The target is an HTH arsR-type domain-containing protein.

Target sequence: MTMYKSEMKKSVITEEDVDMLKIMAHPIRLQIINELIQYKKCNVTQLMELLKIPQSIVSQHLSKMRGKVLKAERKGLEMYNYITNLKASQIVGILGL

Starting antibody Fv, numbered sequentially along each chain: VH: QVQLVQSGAEVKKPGSSVKVSCKASGGTLKRSSVNWVRQAPGQGLEWMGGIIPVLDTTNYAQKFQGRVTITADKSTSTAYMELSSLRSEDTAVYYCARVRYFPGTLAYAMDVWGQGTTVTVSS VL: QSVLTQPPSASGTPGQRVTISCSGSSSNIGSESVNWYQQLPGTAPKLLIYDNNKRPSGVPDRFSGSKSGTSASLAISGLQSEDEADYYCAAEDDSTDATVFGGGIKLTVL

A model of the two together, with the target as the first chain:
Amino acid sequence: MTMYKSEMKKSVITEEDVDMLKIMAHPIRLQIINELIQYKKCNVTQLMELLKIPQSIVSQHLSKMRGKVLKAERKGLEMYNYITNLKASQIVGILGL
Amino acid sequence: QVQLVQSGAEVKKPGSSVKVSCKASGGTLKRSSVNWVRQAPGQGLEWMGGIIPVLDTTNYAQKFQGRVTITADKSTSTAYMELSSLRSEDTAVYYCARVRYFPGTLAYAMDVWGQGTTVTVSS
Amino acid sequence: QSVLTQPPSASGTPGQRVTISCSGSSSNIGSESVNWYQQLPGTAPKLLIYDNNKRPSGVPDRFSGSKSGTSASLAISGLQSEDEADYYCAAEDDSTDATVFGGGIKLTVL
């Protein structure tokens, strides 16, 4: 058992990966991630219209994901969100959303 | 298989405008974006801009800002590119291309191209 | 001047391996995926490589891509006469929010 554990250490589970999974584990956040990867970047109004979810709720979930699985960039007075975490995109792909 | 079919060749005078159409057949543009890329004779590819039809969101290259208008009609699965104030250096082949998202990646690429539309600007 | 830099031409003989280069910056190749397009004479461009090194269905495995830092490479092994074409690298540029192309490289098969 001890040798088996040391051989498995070739692939390290990071706190960043665990945090990513915890952040993604919400139906609304998975839907937001799916739309962001489909269209590369979206502002809050576009996500509200795509998902039929109130703007305040979309903004709340975006705030929880920022710096973990997505970033925002300013374009004029609008803030556009985009996925930065490749593993998040891969997980959504596995889920078949 | 999606195919993109563009409108026919045009001969235009300087100062006029041209509007090129790009119709999807064998599929839809619903969850795609459409880019426009031109190629002057003997020259390379030049990105002009694009549209995401479902979002009605456009993005234009700085060089063409103010002269180019890209639109889409979702009901006919057709995108349009209009270039105004034409000059002789606008003589080129104009391509539309569908941008596809590749699942499990962060990658987007022009995977389907139209046949091209030759626009000649001469007096 | 194209945003991405490619040599204007390259040549090889049938069966040879050739490498086509593309040089950019931290705002494009350094931070975004690289795509490669093949343009046969008189035809529209065709997607050859996406996401730096991935082949779409129907592209032979003798075409391969790679990226290191702000540079990308396309390798063609087992060169064939039908590979004679123009080759363009492309990437998104984060600073201009635009797609940028290389100037294109004309590959001649001798």
């Amino acid at each position: 058992m001890t040798m088996y554990k040391s051989e498995m250490k070739k692939s390290v589970i990071t706190e960043e990966d665990v945090d990513m999974l915890k952040i993604m584990a919400h139906p609304i956040r998975l839907q937001i991630i799916n739309e962001l990867i489909q269209y590369k970047k979206c502002n809050v109004t576009q996500l509200m219209e795509l998902l039929k979810i109130p703007q305040s709720i979309v903004s709340q979930h975006l705030s929880k994901m920022r710096g973990k699985v997505l970033k925002a960039e300013r374009k004029g007075l609008e803030m556009y969100n985009y996925i930065t975490n490749l593993k998040a995109s891969q997980i959504v792909g596995i889920l078949g959303l | 298989q999606v195919q993109l079919v563009q409108s026919g060749a045009e001969v235009k005078k300087p100062g006029s405008s041209v509007k090129v159409s790009c119709k999807a057949s064998g599929g839809t543009l619903k969850r795609s974006s459409v880019n426009w890329v031109r190629q002057a004779p003997g020259q390379g590819l030049e990105w002009m801009g694009g549209i995401i039809p479902v979002l009605d969101t456009t993005n234009y290259a700085q060089k063409f800002q103010g002269r180019v208008t890209i639109t889409a009609d979702k009901s006919t699965s057709t995108a349009y590119m209009e270039l105004s104030s034409l000059r002789s250096e606008d003589t080129a082949v104009y391509y539309c291309a569908r941008v596809r998202y590749f699942p499990g990646t962060l990658a987007y690429a022009m995977d389907v191209w139209g046949q091209g539309t030759t626009v000649t600007v001469s007096s | 001047q194209s945003v991405l830099t490619q040599p204007p031409s390259a040549s090889g003989t049938p069966g040879q391996r050739v490498t086509i280069s593309c040089s950019g910056s931290s705002s494009n190749i350094g931070s975004e995926s690289v795509n490669w397009y093949q343009q046969l004479p008189g035809t529209a461009p065709k997607l050859l490589i996406y996401d730096n090194n991935k082949r779409p269905s129907g592209v032979p495995d003798r075409f391969s891509g790679s990226k290191s830092g702000t540079s990308a490479s396309l390798a063609i092994s087992g060169l064939q006469s039908e590979d004679e074409a123009d080759y363009y690298c492309a990437a998104e540029d984060d600073s201009t929010d635009a797609t940028v192309f290389g100037g294109g490289i004309k590959l001649t098969v001798l």

All structures and outcomes here are a model's predictions, plausible but never measured.

Relative to the starting design, would heavy-chain Leu106Phe be expected to raise or lower binding? Neither; predicted binding is about unchanged. Leucine rests against target Ile83 and Leu86, and the larger ring also reaches Thr84 and Asn85. The site seems to accommodate the bulk without rewarding it. The start remains the parent, the best design so far, on which replacements are made.

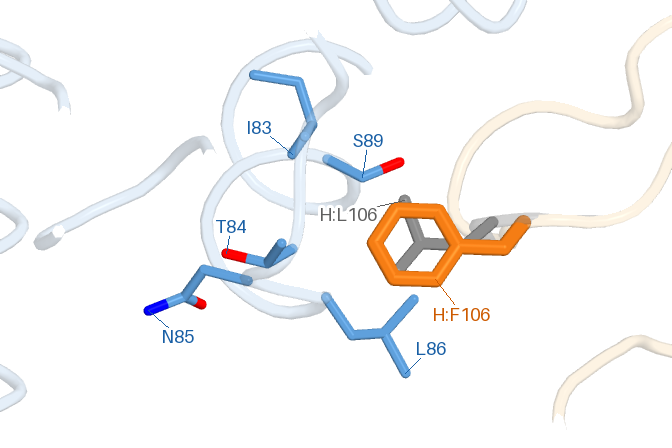
Heavy-chain Leu106Phe beside target Ile83 to Leu86, with the old side chain gray, the new one orange and the target blue. Throughout, dashed lines are the polar contacts of just the one model drawn; some don't hold up in repeat predictions, and the text doesn't count them.

Do heavy-chain Arg31Gly and Leu106Trp make this binder stickier? No, it is predicted to be less sticky. Glycine hydrogen-bonds through the backbone to target Gln38 and Tyr39, but gives up arginine's salt bridge to Glu35 and packing against Gln38. Tryptophan adds target Thr84 and Asn85, while heavy-chain Thr105 loses its backbone hydrogen bond to target Ser89 and heavy-chain Tyr108 its packing against target Ile37. Either replacement could be responsible.

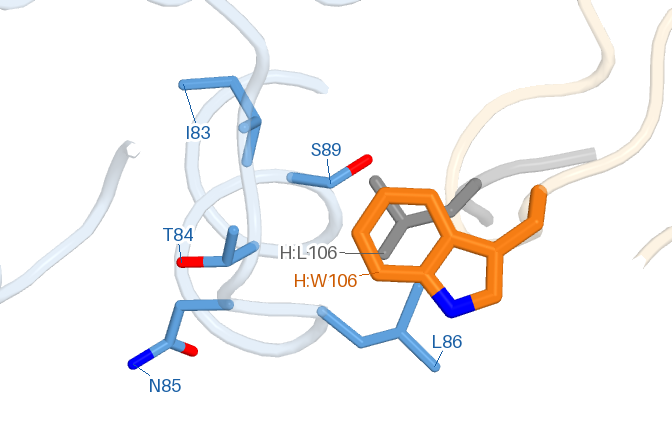
Heavy-chain Leu106Trp beside target Ile83 to Leu86 and Ser89.

What is the best estimate of whether heavy-chain Val54Ile with Leu106Val strengthens, weakens or preserves binding? It weakens it greatly, by this prediction. Ile54 meets target Tyr39 as valine does, but the shorter Val106 keeps Leu86 and loses Ile83. Heavy-chain Tyr101 and Thr105 lose their hydrogen bonds to target Ser89, and heavy-chain Arg31 its packing against target Gln38. Reduced reach at 106 is a plausible cause, though it is not tested alone.

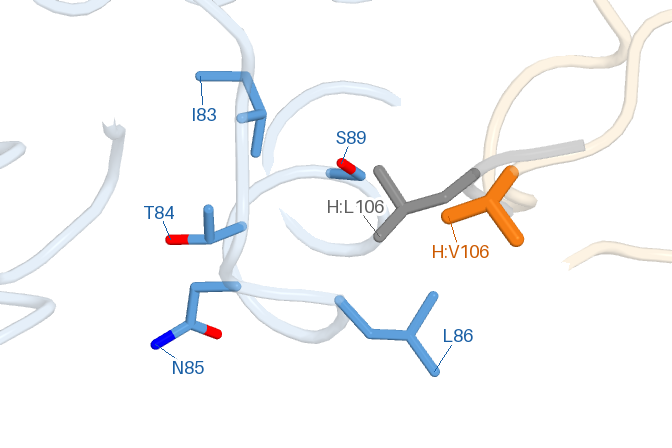
Heavy-chain Leu106Val near target Ile83, Leu86 and Ser89.

Relative to the parent, would heavy-chain Thr57Phe and Gly104Ser be expected to raise or lower binding? Lower it sharply, the model predicts. Phenylalanine cannot make threonine's hydrogen bond to target Gln46 and only grazes Gln46 and Tyr80. Serine, like glycine, hardly reaches target Leu86, Ser89 and Gln90. Heavy-chain Arg31 and Leu55 also lose their packing against target Gln38 and Tyr39, respectively.

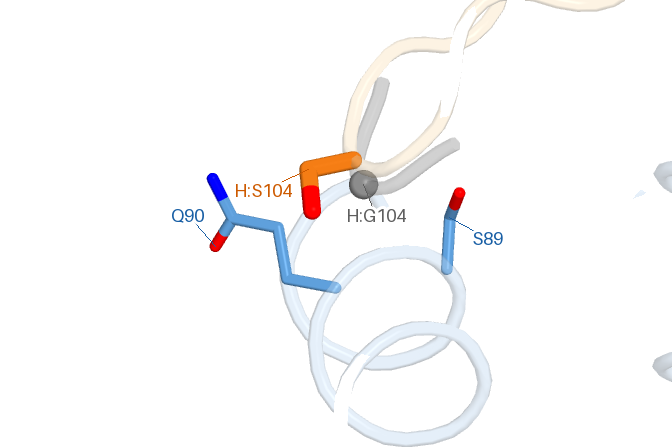
Heavy-chain Gly104Ser near target Ser89 and Gln90.

Do light-chain Glu32Asp and Glu92Ile make the antibody stickier? No, it is modelled as about equally sticky. Aspartate keeps the negative charge and the salt bridge to target Lys40. Isoleucine lies against that lysine, which Glu92 only brushes, but the pair brings no clear benefit and the parent stays.

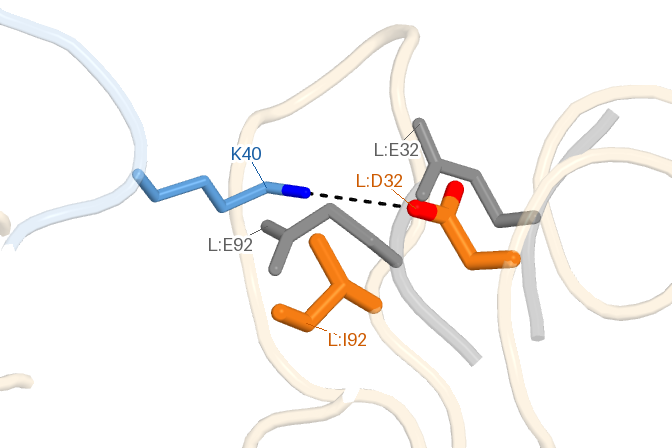
Light-chain Glu32Asp and Glu92Ile around target Lys40.

Is heavy-chain Gly104Phe with light-chain Asp94Ser estimated to strengthen, weaken or preserve binding? Strengthen it, by this computed estimate. Where glycine has no side chain to offer, phenylalanine lies across target Gln90, Gly93 and Ile94. Gly93 probably leaves a hollow on that helix for the ring to fill. Light-chain position 94 has no lasting target contact before or after, so Phe104 is the likelier contributor, although no design separates them. Both replacements enter the parent.

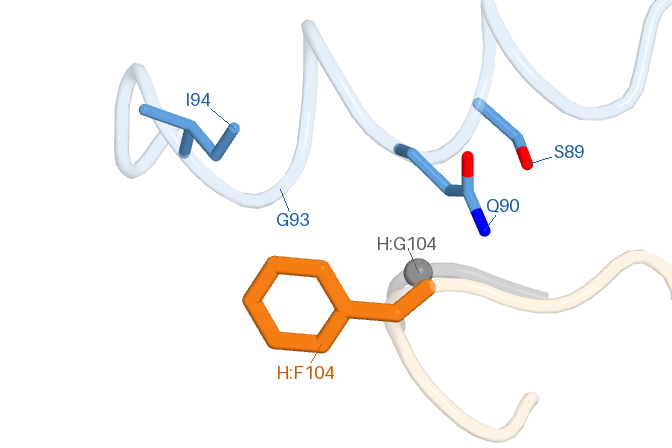
Heavy-chain Gly104Phe beside target Gln90, Gly93 and Ile94.

Compared with this parent, should heavy-chain Lys30Ser and Arg31Leu raise or lower binding? Lower it, according to the prediction. Position 30 loses only a glancing contact with target Tyr39. The larger cost probably lies at 31, where nonpolar leucine forfeits the salt bridge to target Glu35 and the hydrogen bonds to Gln38, and merely skims Gln38 and Tyr39.

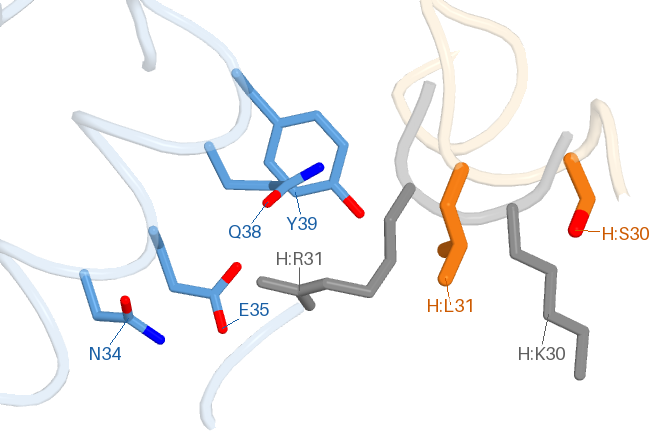
Heavy-chain Lys30Ser and Arg31Leu near target Glu35, Gln38 and Tyr39.

Do heavy-chain Arg31Tyr and Leu55Phe make this binder stickier? Yes, it is predicted to be stickier. Tyrosine trades the salt bridge for a hydrogen bond to target Glu35 and spreads over Glu35, Gln38 and Tyr39. Phe55 keeps leucine's contacts with target Tyr39, Gln46 and Leu50 and adds Cys42. Heavy-chain Tyr101 gains contact with target Gln38, though heavy-chain Thr57 loses its hydrogen bond to target Gln46. Broader packing seems to outweigh the losses, and both replacements carry forward.

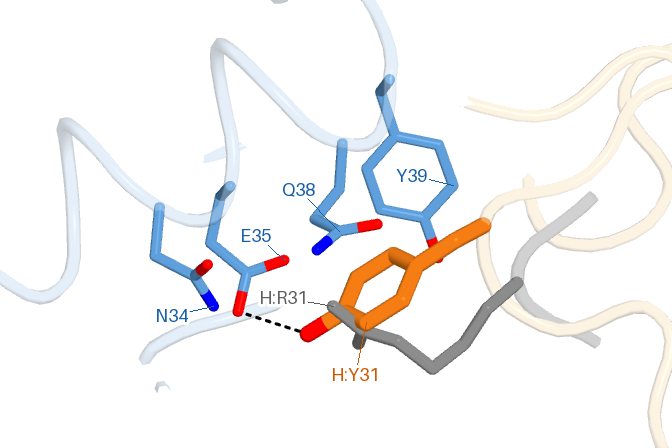
Heavy-chain Arg31Tyr beside target Glu35, Gln38 and Tyr39.

At a best estimate, do heavy-chain Phe55Asn and Leu106Trp strengthen, weaken or preserve binding? They greatly weaken predicted binding. The model cannot place this design reliably, so its contacts are unknown. Small, polar asparagine may poorly cover target Tyr39 and Leu50, and tryptophan may be too bulky beside Ile83 and Leu86.

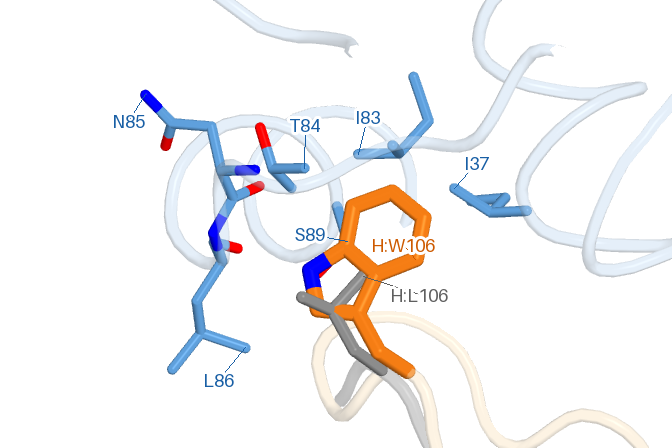
Heavy-chain Leu106Trp, overlaid on the parent's pose, near target Ile37 and Ile83 to Leu86.

Would heavy-chain Tyr101Ile be expected to raise or lower binding relative to the parent? Lower it by a wide margin, the model predicts. Tyrosine sits against target Ile37 and Gln38, whereas no dependable bound structure emerges with isoleucine. Perhaps a branched aliphatic side chain cannot stand in for a flat ring here.

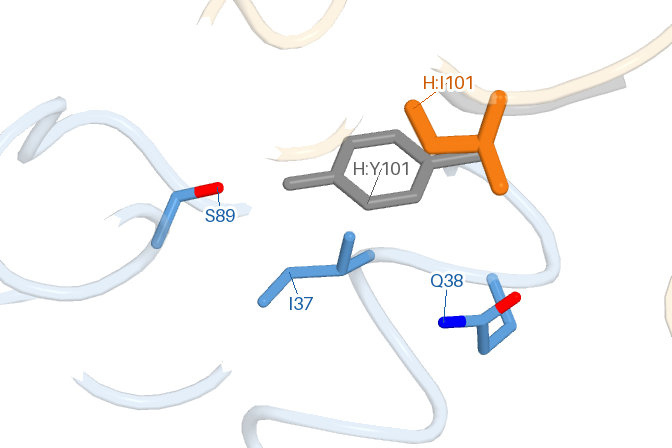
Heavy-chain Tyr101Ile near target Ile37, Gln38 and Ser89.

Is the binder stickier with heavy-chain Leu106Thr and Tyr108Trp? No, it is predicted to be far less sticky. Its placement is too uncertain to read contacts from. Threonine may offer too little hydrophobic surface to target Ile83 and Leu86. Tryptophan lacks tyrosine's hydroxyl, so it may disrupt Tyr108's hydrogen bond to the target Ile37 backbone, and its size may spoil the fit against Ile37 and Lys40.

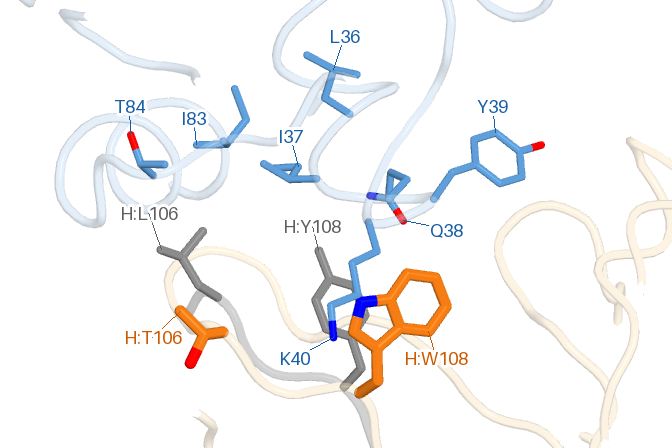
Heavy-chain Leu106Thr and Tyr108Trp, overlaid on the parent's pose, near target Ile37, Lys40 and Ile83.

What is the estimate for heavy-chain Tyr31Phe: stronger, weaker or preserved binding? Weaker, by this prediction. Removing only the hydroxyl removes the hydrogen bond to target Glu35, and the ring now just brushes Gln38 and Tyr39, suggesting that the bond holds it in place. Heavy-chain Tyr101 also loses its packing against target Gln38, and light-chain Glu32 its salt bridge to target Lys40.

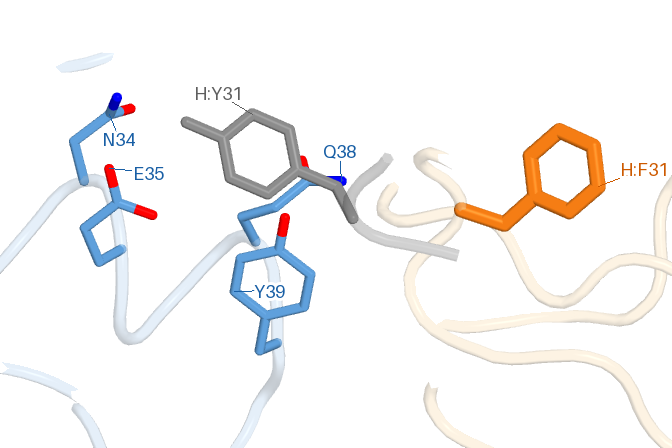
Heavy-chain Tyr31Phe beside target Glu35, Gln38 and Tyr39.

Relative to the parent, would heavy-chain Tyr101His be expected to raise or lower binding? Raise it, the model predicts. The smaller ring stays against target Ile37 but no longer presses on Gln38, so the contacts do not explain the gain. His101 joins the parent.

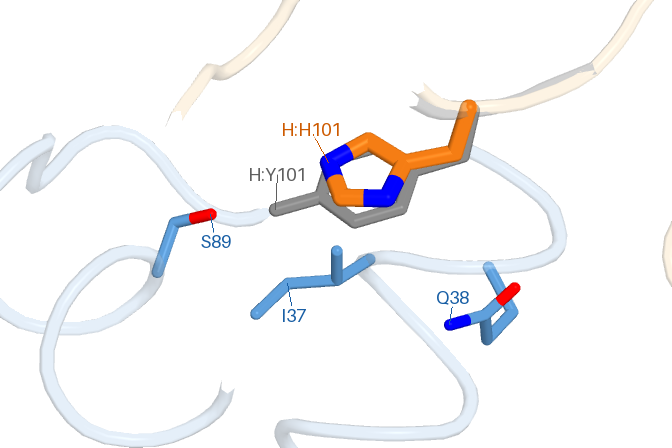
Heavy-chain Tyr101His near target Ile37, Gln38 and Ser89.

Do heavy-chain Tyr31Lys and His101Tyr make the antibody stickier? No, it is computed to be less sticky. Lysine lies against target Gln38 and forms a backbone hydrogen bond to it, but loses Tyr39 and, despite its charge, Glu35. Tyr101 touches target Ile37 as histidine does. Because restoring Tyr101 undoes the preceding gain, lysine's share of the loss is unclear.

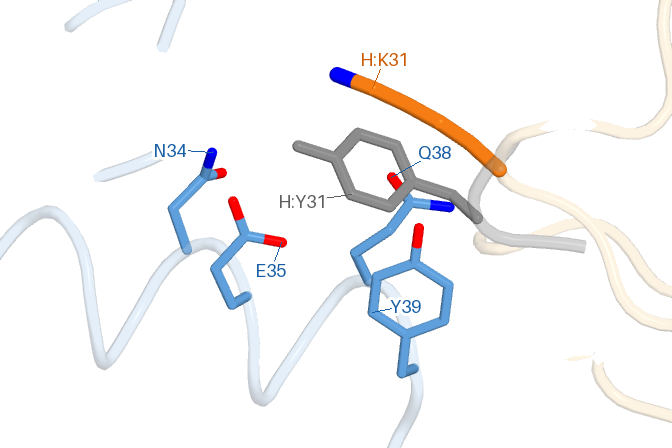
Heavy-chain Tyr31Lys beside target Glu35, Gln38 and Tyr39.

Are heavy-chain Phe104Leu and Leu106Gln estimated to strengthen, weaken or preserve binding? Weaken it greatly, by this prediction. Leu104 keeps target Gln90 and Gly93 but misses Ile94. Polar Gln106 retains target Leu86 while losing Ile83, Thr84 and Ser89. Backbone hydrogen bonds also disappear between heavy-chain Thr105 and target Ser89, and between light-chain Ser95 and target Lys75. Thinner hydrophobic packing may loosen the whole fit.

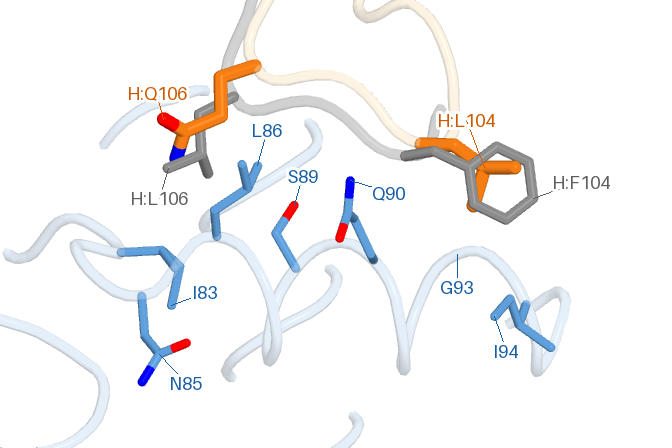
Heavy-chain Phe104Leu and Leu106Gln near target Ile83, Leu86, Gln90, Gly93 and Ile94.

The best design overall carries heavy-chain Arg31Tyr, Leu55Phe, Tyr101His and Gly104Phe with light-chain Asp94Ser, and is predicted to bind far better than the start.

Its sequence: VH: QVQLVQSGAEVKKPGSSVKVSCKASGGTLKYSSVNWVRQAPGQGLEWMGGIIPVFDTTNYAQKFQGRVTITADKSTSTAYMELSSLRSEDTAVYYCARVRHFPFTLAYAMDVWGQGTTVTVSS VL: QSVLTQPPSASGTPGQRVTISCSGSSSNIGSESVNWYQQLPGTAPKLLIYDNNKRPSGVPDRFSGSKSGTSASLAISGLQSEDEADYYCAAEDSSTDATVFGGGIKLTVL

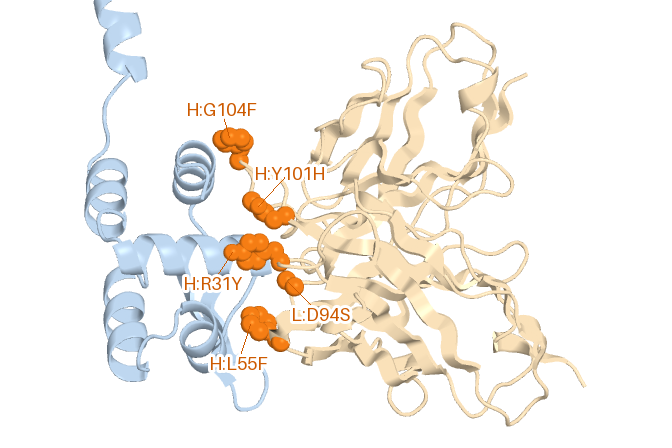
The final complex, with the target pale blue, the binder pale orange and side chains that differ from the start as orange spheres.

Against this target, the predictions favor rings laid along its helices. On the heavy chain, that means tyrosine at 31 with its hydroxyl on target Glu35, histidine at 101 against target Ile37, and probably phenylalanines at 55, by target Tyr39 and Leu50, and at 104, over target Gly93 and Ile94. Heavy-chain 106 suits leucine or phenylalanine. The best design also keeps hydrogen bonds from heavy-chain Thr105 and Tyr108 to target Ser89 and Ile37. The light chain supplies negative charge, with an acid at 32 for target Lys40 and aspartate at 97 for target Lys41 and Lys75.

The predictions argue against losing the hydroxyl at heavy-chain 31 or putting isoleucine at 101. Less certainly, since the evidence comes from paired replacements, they also disfavor asparagine at heavy-chain 55, phenylalanine at 57, tryptophan at 108, and short, polar or very bulky side chains at 106.